# Mutating an antibody Fv against an HPt domain-containing protein from Photobacterium carnosum

Target, whose residues carry no prefix: MINLSSFYQELDNDKESIITILELFLSEYEDFIIYYTDYFSDEKWHDIYISSHSLKGILESFGEKDLTSSLRAIEIKTSKNENITTDDLNHVINKLPEILIEIKVEIEKLRQNI

Starting Fv, with heavy (H:) and light (L:) chains each numbered sequentially: VH: EVQLVESGGGLVQPKGSLKLSCAASGFNSRDSVSNWVRQAPGKGLEWVARILDPESGGATYYADSVKDRFTISRDDSQSMLYLQMNNLKTEDTAMYYCVRRKGPTRGKPDHSKLYYWGQGTLVTVSA VL: DIQMTQSTSSLSASLGDRVTISCRASQDAGIYLNWYQQKPDGTVKVLIYYTSNLQSGVPSRFSGSGSGTDYSLTISNLEQEDIATYFCQQGGKPPYTFGGGTKLEIK

Predicted starting complex, target first:
């Protein structure tokens, strides 16, 4: 569940800027699951670290807490050269699409209030 | 335009050795994760071995049936994949396929051409 | 080891039909389920990677779905060129096992 109130406040509730940034997020993360899965399959633990750190930072700014906690745990594991598990991967690939849908719904709400 | 061509198959007696080769053209070999897959006559497909790209440390994995007898290796400067097969058994008789996958691409994903199969090379192990 | 089961070894259907081929894993295979087509001449190509992603050059009448232990390949609007044997494979945990194959014939 996302909570965009702090994000909106940082942008002075500028709907055009908010929509622009949310659309960039959707565009950047539409293929993330494929990349992340490739990294896991190919044992690219440093790329998992970088990708998890980046997505975690953005989700924190969106007030998201569930996937954020999982990404923090993954970030810690990969920073210590520990392997992540199939369960770690599955949580990311199952939760991110739900968040992308929430973002799409929020964009549509913002556009309708113009 | 991506082509994988296997070679090195043939007739060999039990306990003999062969080295299979797979030549790649039309893509960046260094980024690939590569496999050997075999098919015994009249049977289904069986995974044999896998090697990761060099950036991931080039880790190797083997099916239990070939472990300690087969060695997968690569020479990316020549776009080559190899399978050294030692102590061959009649059960190793099969068509051997080279199967290669592009690694992940940062920045500009191209997921349209992930997997490629060669035409196969036949290995017959017969007394 | 993860065992992959294709319970239907042979399937007959008519041109234009919608066909579903099933694959079951003995353990959770996650997203790592691939589908391959082997033509009668022995040539093999990938159709679907990571459960539902279509390889370039594969007709859109092919689709994949599933999760956990249950996966399927669907062919809509069956064509003559689809005569082949179809294999699933899990790619998540070695050994990277294949299903036994499903031979598709057209009546």
């Amino acid at each position: 569940m996302i909570n965009l109130s702090s994000f909106y406040q940082e942008l002075d509730n500028d709907k055009e800027s908010i929509i622009t940034i949310l659309e960039l997020f959707l565009s950047e993360y539409e293929d993330f699951i494929i990349y992340y899965t490739d990294y896991f399959s190919d044992e690219k633990w440093h790329d998992i670290y970088i990708s998890s750190h980046s997505l975690k930072g953005i989700l924190e700014s969106f007030g998201e807490k569930d996937l954020t906690s999982s990404l923090r745990a993954i970030e810690i594991k990969t920073s210590k050269n520990e392997n992540i598990t199939t369960d770690d991967l599955n949580h990311v690939i199952n939760k991110l699409p739900e968040i992308l849908i929430e973002i799409k719904v929020e964009i549509e709400k913002l556009r309708q209030n113009i | 335009e991506v082509q994988l061509v296997e070679s090195g198959g043939g007739l060999v007696q039990p306990k003999g050795s062969l080295k299979l080769s797979c030549a790649a053209s039309g893509f960046n070999s260094r980024d690939s994760v590569s496999n050997w897959v075999r098919q015994a006559p009249g049977k289904g497909l069986e995974w044999v071995a896998r090697i990761l790209d060099p950036e991931s440390g080039g880790a190797t994995y083997y099916a239990d049936s070939v472990k300690d007898r087969f060695t997968i290796s690569r020479d990316d400067s020549q776009s080559m994949l190899y399978l050294q097969m030692n102590n061959l058994k009649t059960e190793d008789t099969a068509m051997y396929y080279c199967v290669r996958r592009k690694g992940p691409t940062r920045g500009k994903p191209d997921h349209s051409k992930l997997y490629y199969w060669g035409q196969g090379t036949l290995v017959t192990v017969s007394a | 080891d993860i065992q992959m089961t294709q319970s239907t070894s042979s399937l007959s259907a008519s041109l234009g039909d919608r066909v579903t081929i099933s694959c079951r894993a003995s353990q959770d295979a996650g997203i790592y389920l691939n589908w391959y087509q082997q033509k009668p001449d022995g040539t093999v190509k990938v159709l679907i990677y990571y459960t539902s992603n279509l390889q370039s050059g594969v007709p859109s009448r092919f689709s994949g779905s599933g999760s956990g232990t249950d996966y399927s390949l669907t062919i809509s609007n069956l064509e003559q060129e689809d005569i082949a044997t179809y294999f699933c494979q899990q790619g998540g945990k070695p050994p990277y096992t294949f299903g036994g194959g499903t031979k598709l014939e057209i009546k």

Every structure and binding outcome here was computed, and none was measured.

## 1. H:R101N and L:Y50N

The starting design was the first template, and it had no reliable pose on the target. Neither H:R101 in CDR-H3 nor L:Y50 in CDR-L2 therefore had an assignable partner. When it came to replacing both with asparagine, predicted binding got worse. The placement stayed uncertain, so no contact could explain the decline, and the template was kept.

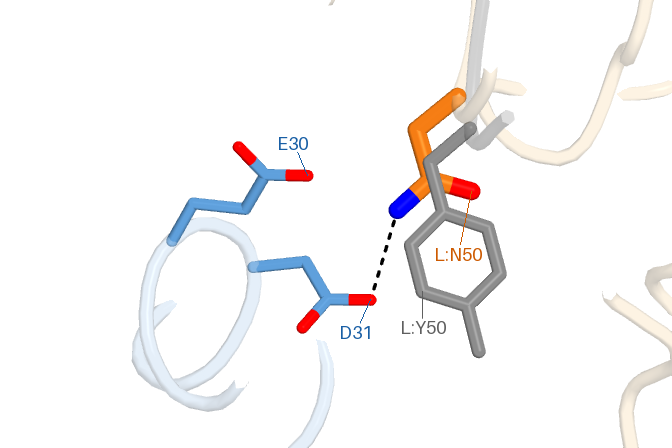
L:Y50N near target E30 and D31, with the old binder laid onto the new pose, the old side chain gray, the new one orange and target residues blue. Only one of the repeated predictions is pictured each time, with dashes for its possible hydrogen bonds; the text follows the consensus of the predictions, so the two can differ.

## 2. H:R101Y, H:R106M and H:H111N

This mutant exchanged two arginines and a histidine in CDR-H3, all without known partners, for neutral residues. With these mutations in the binder, predicted affinity fell. Again no trustworthy pose emerged. The loss of positive charge may have mattered against this acidic target, but the effects could not be separated, and all three mutations were dropped.

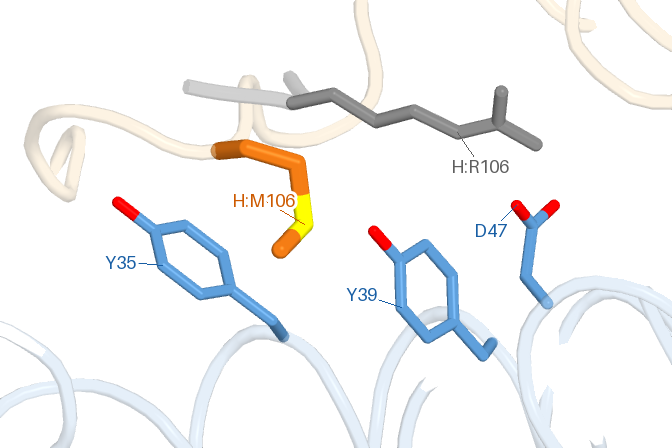
H:R106M with target Y35, Y39 and D47.

## 3. H:L52Y and H:P109V

Here a CDR-H2 leucine became aromatic and CDR-H3 lost a proline, neither having had a defined contact. In this variant, the modelled association was weaker than in the template. The Fv still did not settle on a site, leaving no structural explanation, and the starting design remained the template.

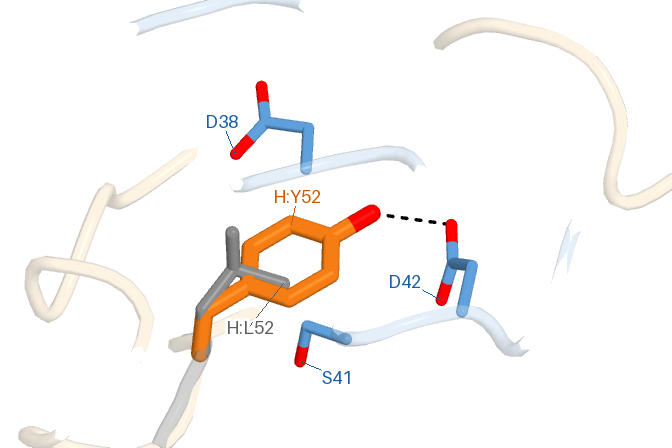
H:L52Y near target D38, S41 and D42, with the old binder laid onto the new pose.

## 4. H:R101K

This mutation kept the positive charge at H:101, where arginine had no established partner, but swapped the flat guanidinium for a compact amine. Predicted affinity improved over the template.

The Fv now docked convincingly, with H:K101 forming salt bridges to target D38 and D42. These carboxylates lie a helical turn apart on the same face, so one cation can reach both. Since arginine is also positive, lysine's advantage probably lay in its size or geometry. This mutant became the template.

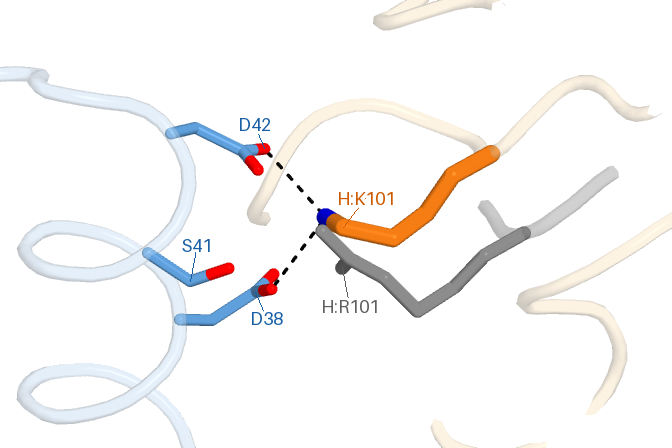
H:R101K with target D38, S41 and D42.

## 5. H:L52F, H:K101R and H:R106K

In the template, H:L52 rested against target E43, H:K101 paired with D38 and D42, and H:R106 formed a salt bridge with D47. With all three replaced, predicted binding got far worse.

The defined pose disappeared. Restoring arginine at H:101 was the likeliest cause, since the opposite exchange alone had produced that pose, though the other mutations may have contributed. None was kept.

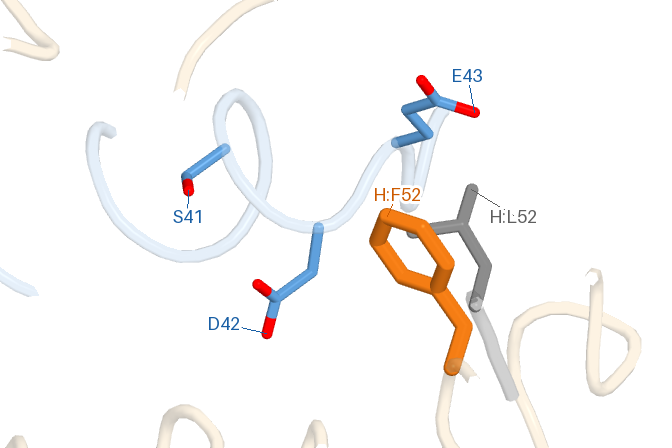
H:L52F with target S41, D42 and E43.

## 6. H:E55Y

H:E55 in CDR-H2 only grazed K44, a target loop residue. When tyrosine was put there, predicted affinity more or less held.

The ring found no lasting partner. Framework residue H:Y61 came against E43, while H:S56 lost its hydrogen bond to K44. The position seemed too peripheral to matter much, and the template stayed.

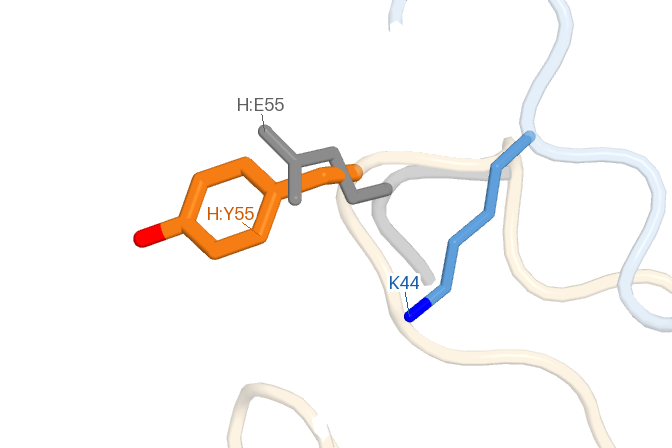
H:E55Y with target K44.

## 7. H:S56E

The neighbouring H:S56 made hydrogen bonds to target K44 and the backbone of D42. In the glutamate variant, computed binding was about as strong as in the template.

H:E56 lay against K44 without forming the salt bridge their charges might suggest. The serine's hydrogen bonds went, as did the contact between L:Y32 and F40, apparently at little net cost. The mutation was not carried forward.

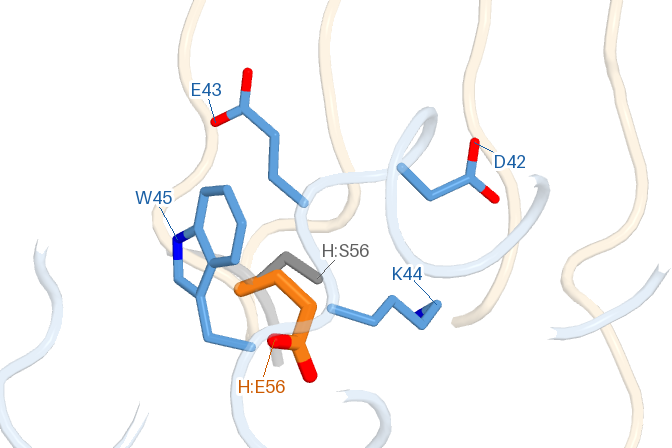
H:S56E with target D42, E43, K44 and W45.

## 8. H:R106P and L:Y32F

H:R106 held its salt bridge with target D47. L:Y32, in CDR-L1, hydrogen-bonded to the backbone of T37 and leaned on T37, F40, S41 and L89. For this pair of mutations, the prediction was an improvement over the template.

H:P106 merely brushed Y39, while L:F32 kept its packing with T37, F40 and L89. Both polar interactions were thus dispensable in this combination. Proline may have stiffened CDR-H3, or phenylalanine may have better suited the largely nonpolar patch, but neither was tested alone. Both entered the template.

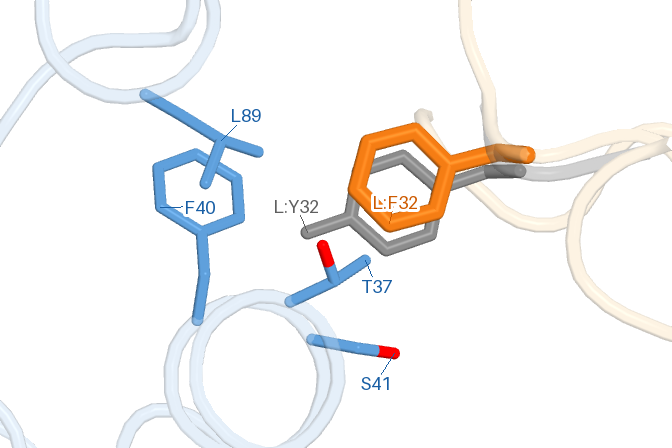
L:Y32F with target T37, F40, S41 and L89.

## 9. H:P104I

H:P104 in CDR-H3 sat against target D38 and Y39. With isoleucine in its place, predicted binding got better.

H:I104 nestled against I34, Y35 and D38, and its backbone hydrogen-bonded to D38. The gain plausibly had two sources: a branched side chain covering a hydrophobic stretch of helix, and a backbone NH, which proline lacks. L:Y50 also gained contact with S41. The H:D53 salt bridge and H:S56 hydrogen bond to K44 were lost, suggesting that K44 was not essential. The mutant became the template.

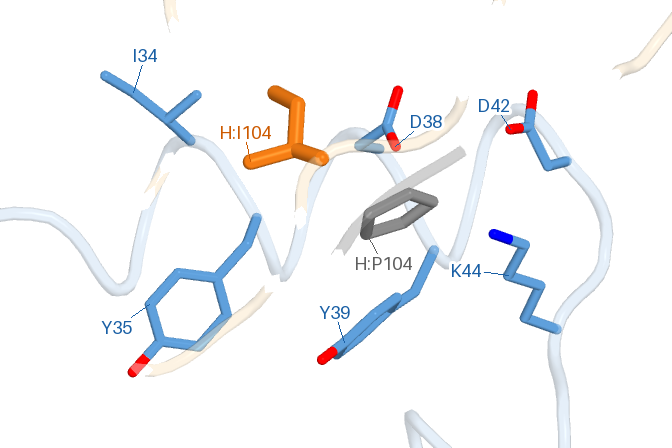
H:P104I with target I34, Y35, D38, Y39, D42 and K44.

## 10. L:Y50V

L:Y50 now lay across target T37, D38 and S41 and hydrogen-bonded to D38. When valine was put into this position, predicted affinity fell.

Valine made no persistent contact, and H:I104 lost touch with I34. The short, nonpolar side chain presumably could neither reach the helix nor replace the hydrogen bond, so tyrosine was retained.

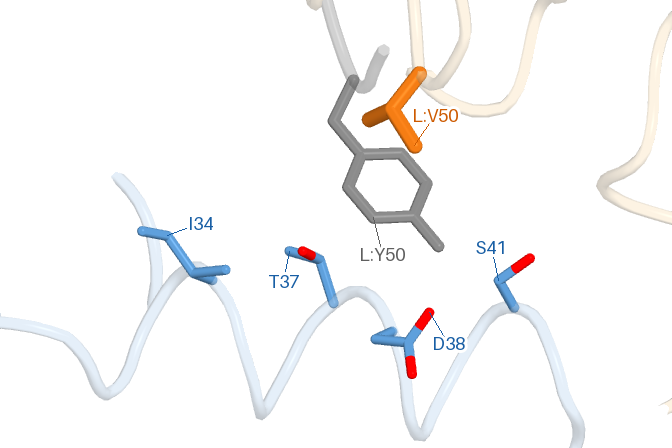
L:Y50V with target I34, T37, D38 and S41.

## 11. H:V33H, H:P106T and L:N53F

In the template, H:V33 of CDR-H1 abutted target D42, H:P106 had settled against Y35, and L:N53 of CDR-L2 just reached I34. In this triple variant, modelled binding was far weaker.

H:H33 only skimmed S41 and D42, and H:T106 only skimmed Y39. H:R50 lost its salt bridge to D42 and its hydrogen bond to the S41 backbone. New contacts, from L:F53 to I34 and from H:S56 to the D42 backbone, did not compensate. Histidine may have crowded the region around D42, or losing proline may have loosened CDR-H3, but no single mutation could be blamed. The template stood.

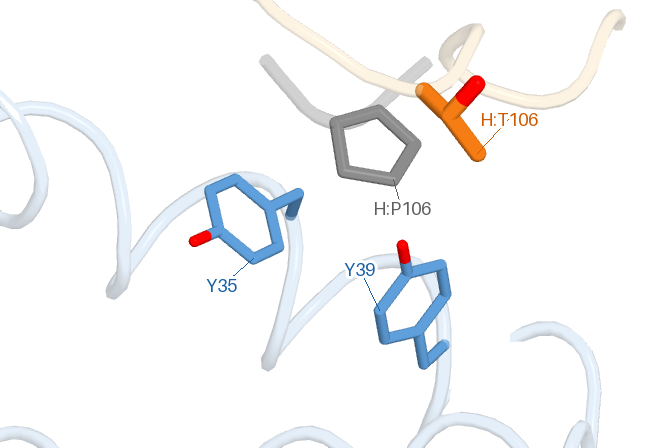
H:P106T with target Y35 and Y39.

## 12. H:Y115W

H:Y115, at the base of CDR-H3, had no regular contact with the target. With tryptophan there, predicted affinity showed little departure from the template.

The larger ring also stayed clear of the target, which probably explained the indifference, although H:L52 picked up a contact with D42. The mutation was left behind.

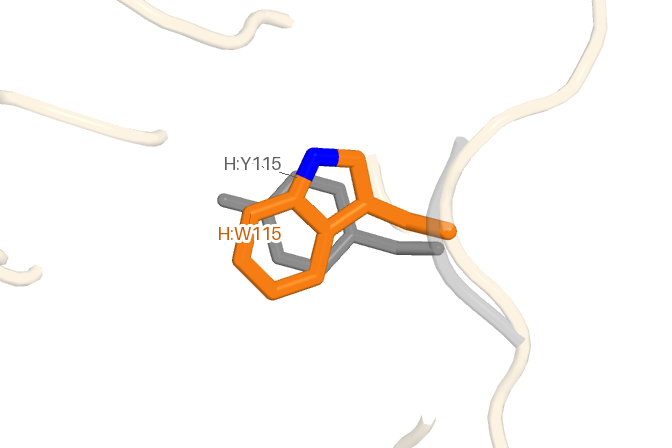
H:Y115W, with no target residue close enough to be drawn.

## 13. L:G30V and L:F32L

In CDR-L1, L:G30 had no steady partner, whereas L:F32 covered target T37, F40, S41 and L89. When these became valine and leucine, predicted binding got better.

L:V30 reached T86, L89 and N90 on another helix, and L:D28 gained a hydrogen bond to N90. The smaller L:L32 kept T37 and F40. Leucine may have left room for valine to extend the interface, though their contributions were not isolated. Both joined the template.

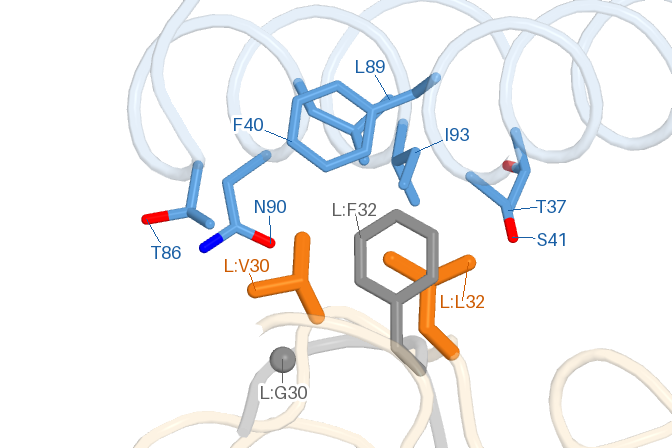
L:F32L and L:G30V with target T37, F40, S41, T86, L89, N90 and I93.

## 14. H:P54K, L:T51A and L:G92D

H:P54 in CDR-H2 and L:T51 in CDR-L2 made no sustained contact, and L:G92 in CDR-L3 lightly touched target F40. With these three mutations, predicted affinity rose.

H:K54 and L:A51 remained off the target, while L:D92 lay against T86 and hydrogen-bonded to it. L:I31 moved onto T86, L89 and N90. In exchange, L:V30 left T86, L:D28 lost its bond to N90, and H:R50 lost its salt bridge to D42. A carboxylate suits a threonine hydroxyl, making L:G92D the most direct explanation, but the other mutations could have reshaped their loops. All three were kept.

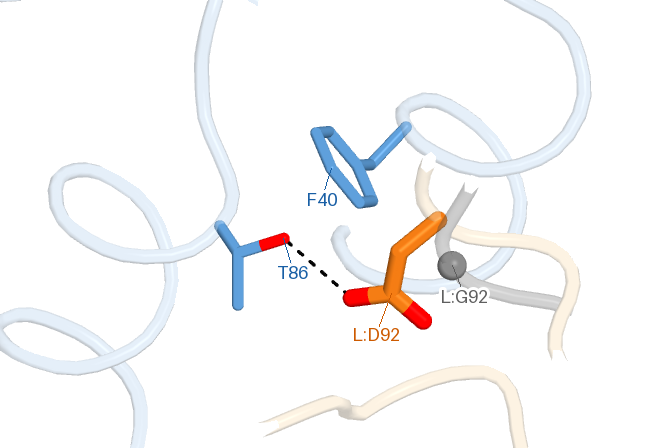
L:G92D with target F40 and T86.

## The best design and what the target wants

Mutant 14 was the best design, with a confidently modelled interface and far better predicted binding than the start. It carried H:P54K, H:R101K, H:R106P, H:P104I, L:G30V, L:Y32L, L:T51A and L:G92D.

Final sequence: VH: EVQLVESGGGLVQPKGSLKLSCAASGFNSRDSVSNWVRQAPGKGLEWVARILDKESGGATYYADSVKDRFTISRDDSQSMLYLQMNNLKTEDTAMYYCVRKKGITPGKPDHSKLYYWGQGTLVTVSA VL: DIQMTQSTSSLSASLGDRVTISCRASQDAVILLNWYQQKPDGTVKVLIYYASNLQSGVPSRFSGSGSGTDYSLTISNLEQEDIATYFCQQGDKPPYTFGGGTKLEIK

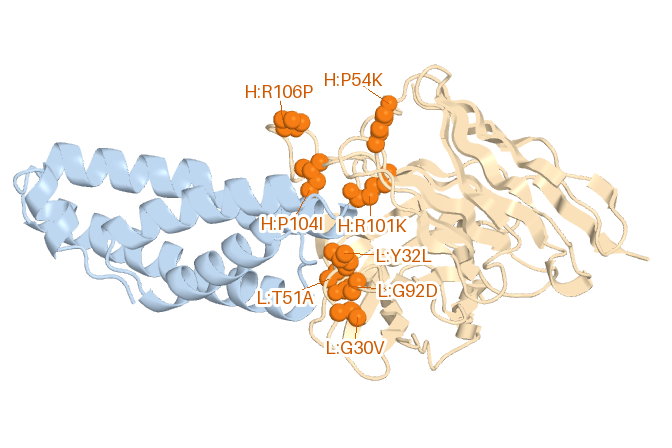
The whole final complex, with the target pale blue, the binder pale orange and side chains that differ from the start as orange spheres.

The predictions favored a binder that paired charge with packing along the helix bearing target D38 and D42. The clearest preferences, each tested alone, were lysine at H:101 for those aspartates, isoleucine at H:104 for I34 and Y35 with a backbone bond to D38, and tyrosine at L:50 to span I34, T37, D38 and S41 and hydrogen-bond to the latter two.

Around this core, H:V33 met D42, H:P109 covered D31 and Y35, and the H:G107 backbone bonded to Y35. H:R50 bonded to the S41 backbone and formed a salt bridge with E43, which H:L52 and H:Y61 also engaged. On the light chain, the models favored aliphatic side chains at L:32 for F40 and at L:31 for T86, L89, N90 and I93, with a hydrogen-bond acceptor at L:92 for T86.

The predictions argued against arginine at H:101, proline at H:104 and valine at L:50. Aromatics at H:52 and histidine at H:33 appeared only in unfavorable combinations, so they were less firmly excluded. Bonds to K44 and D47 seemed expendable, and larger aromatics at H:55 or H:115 offered no predicted gain.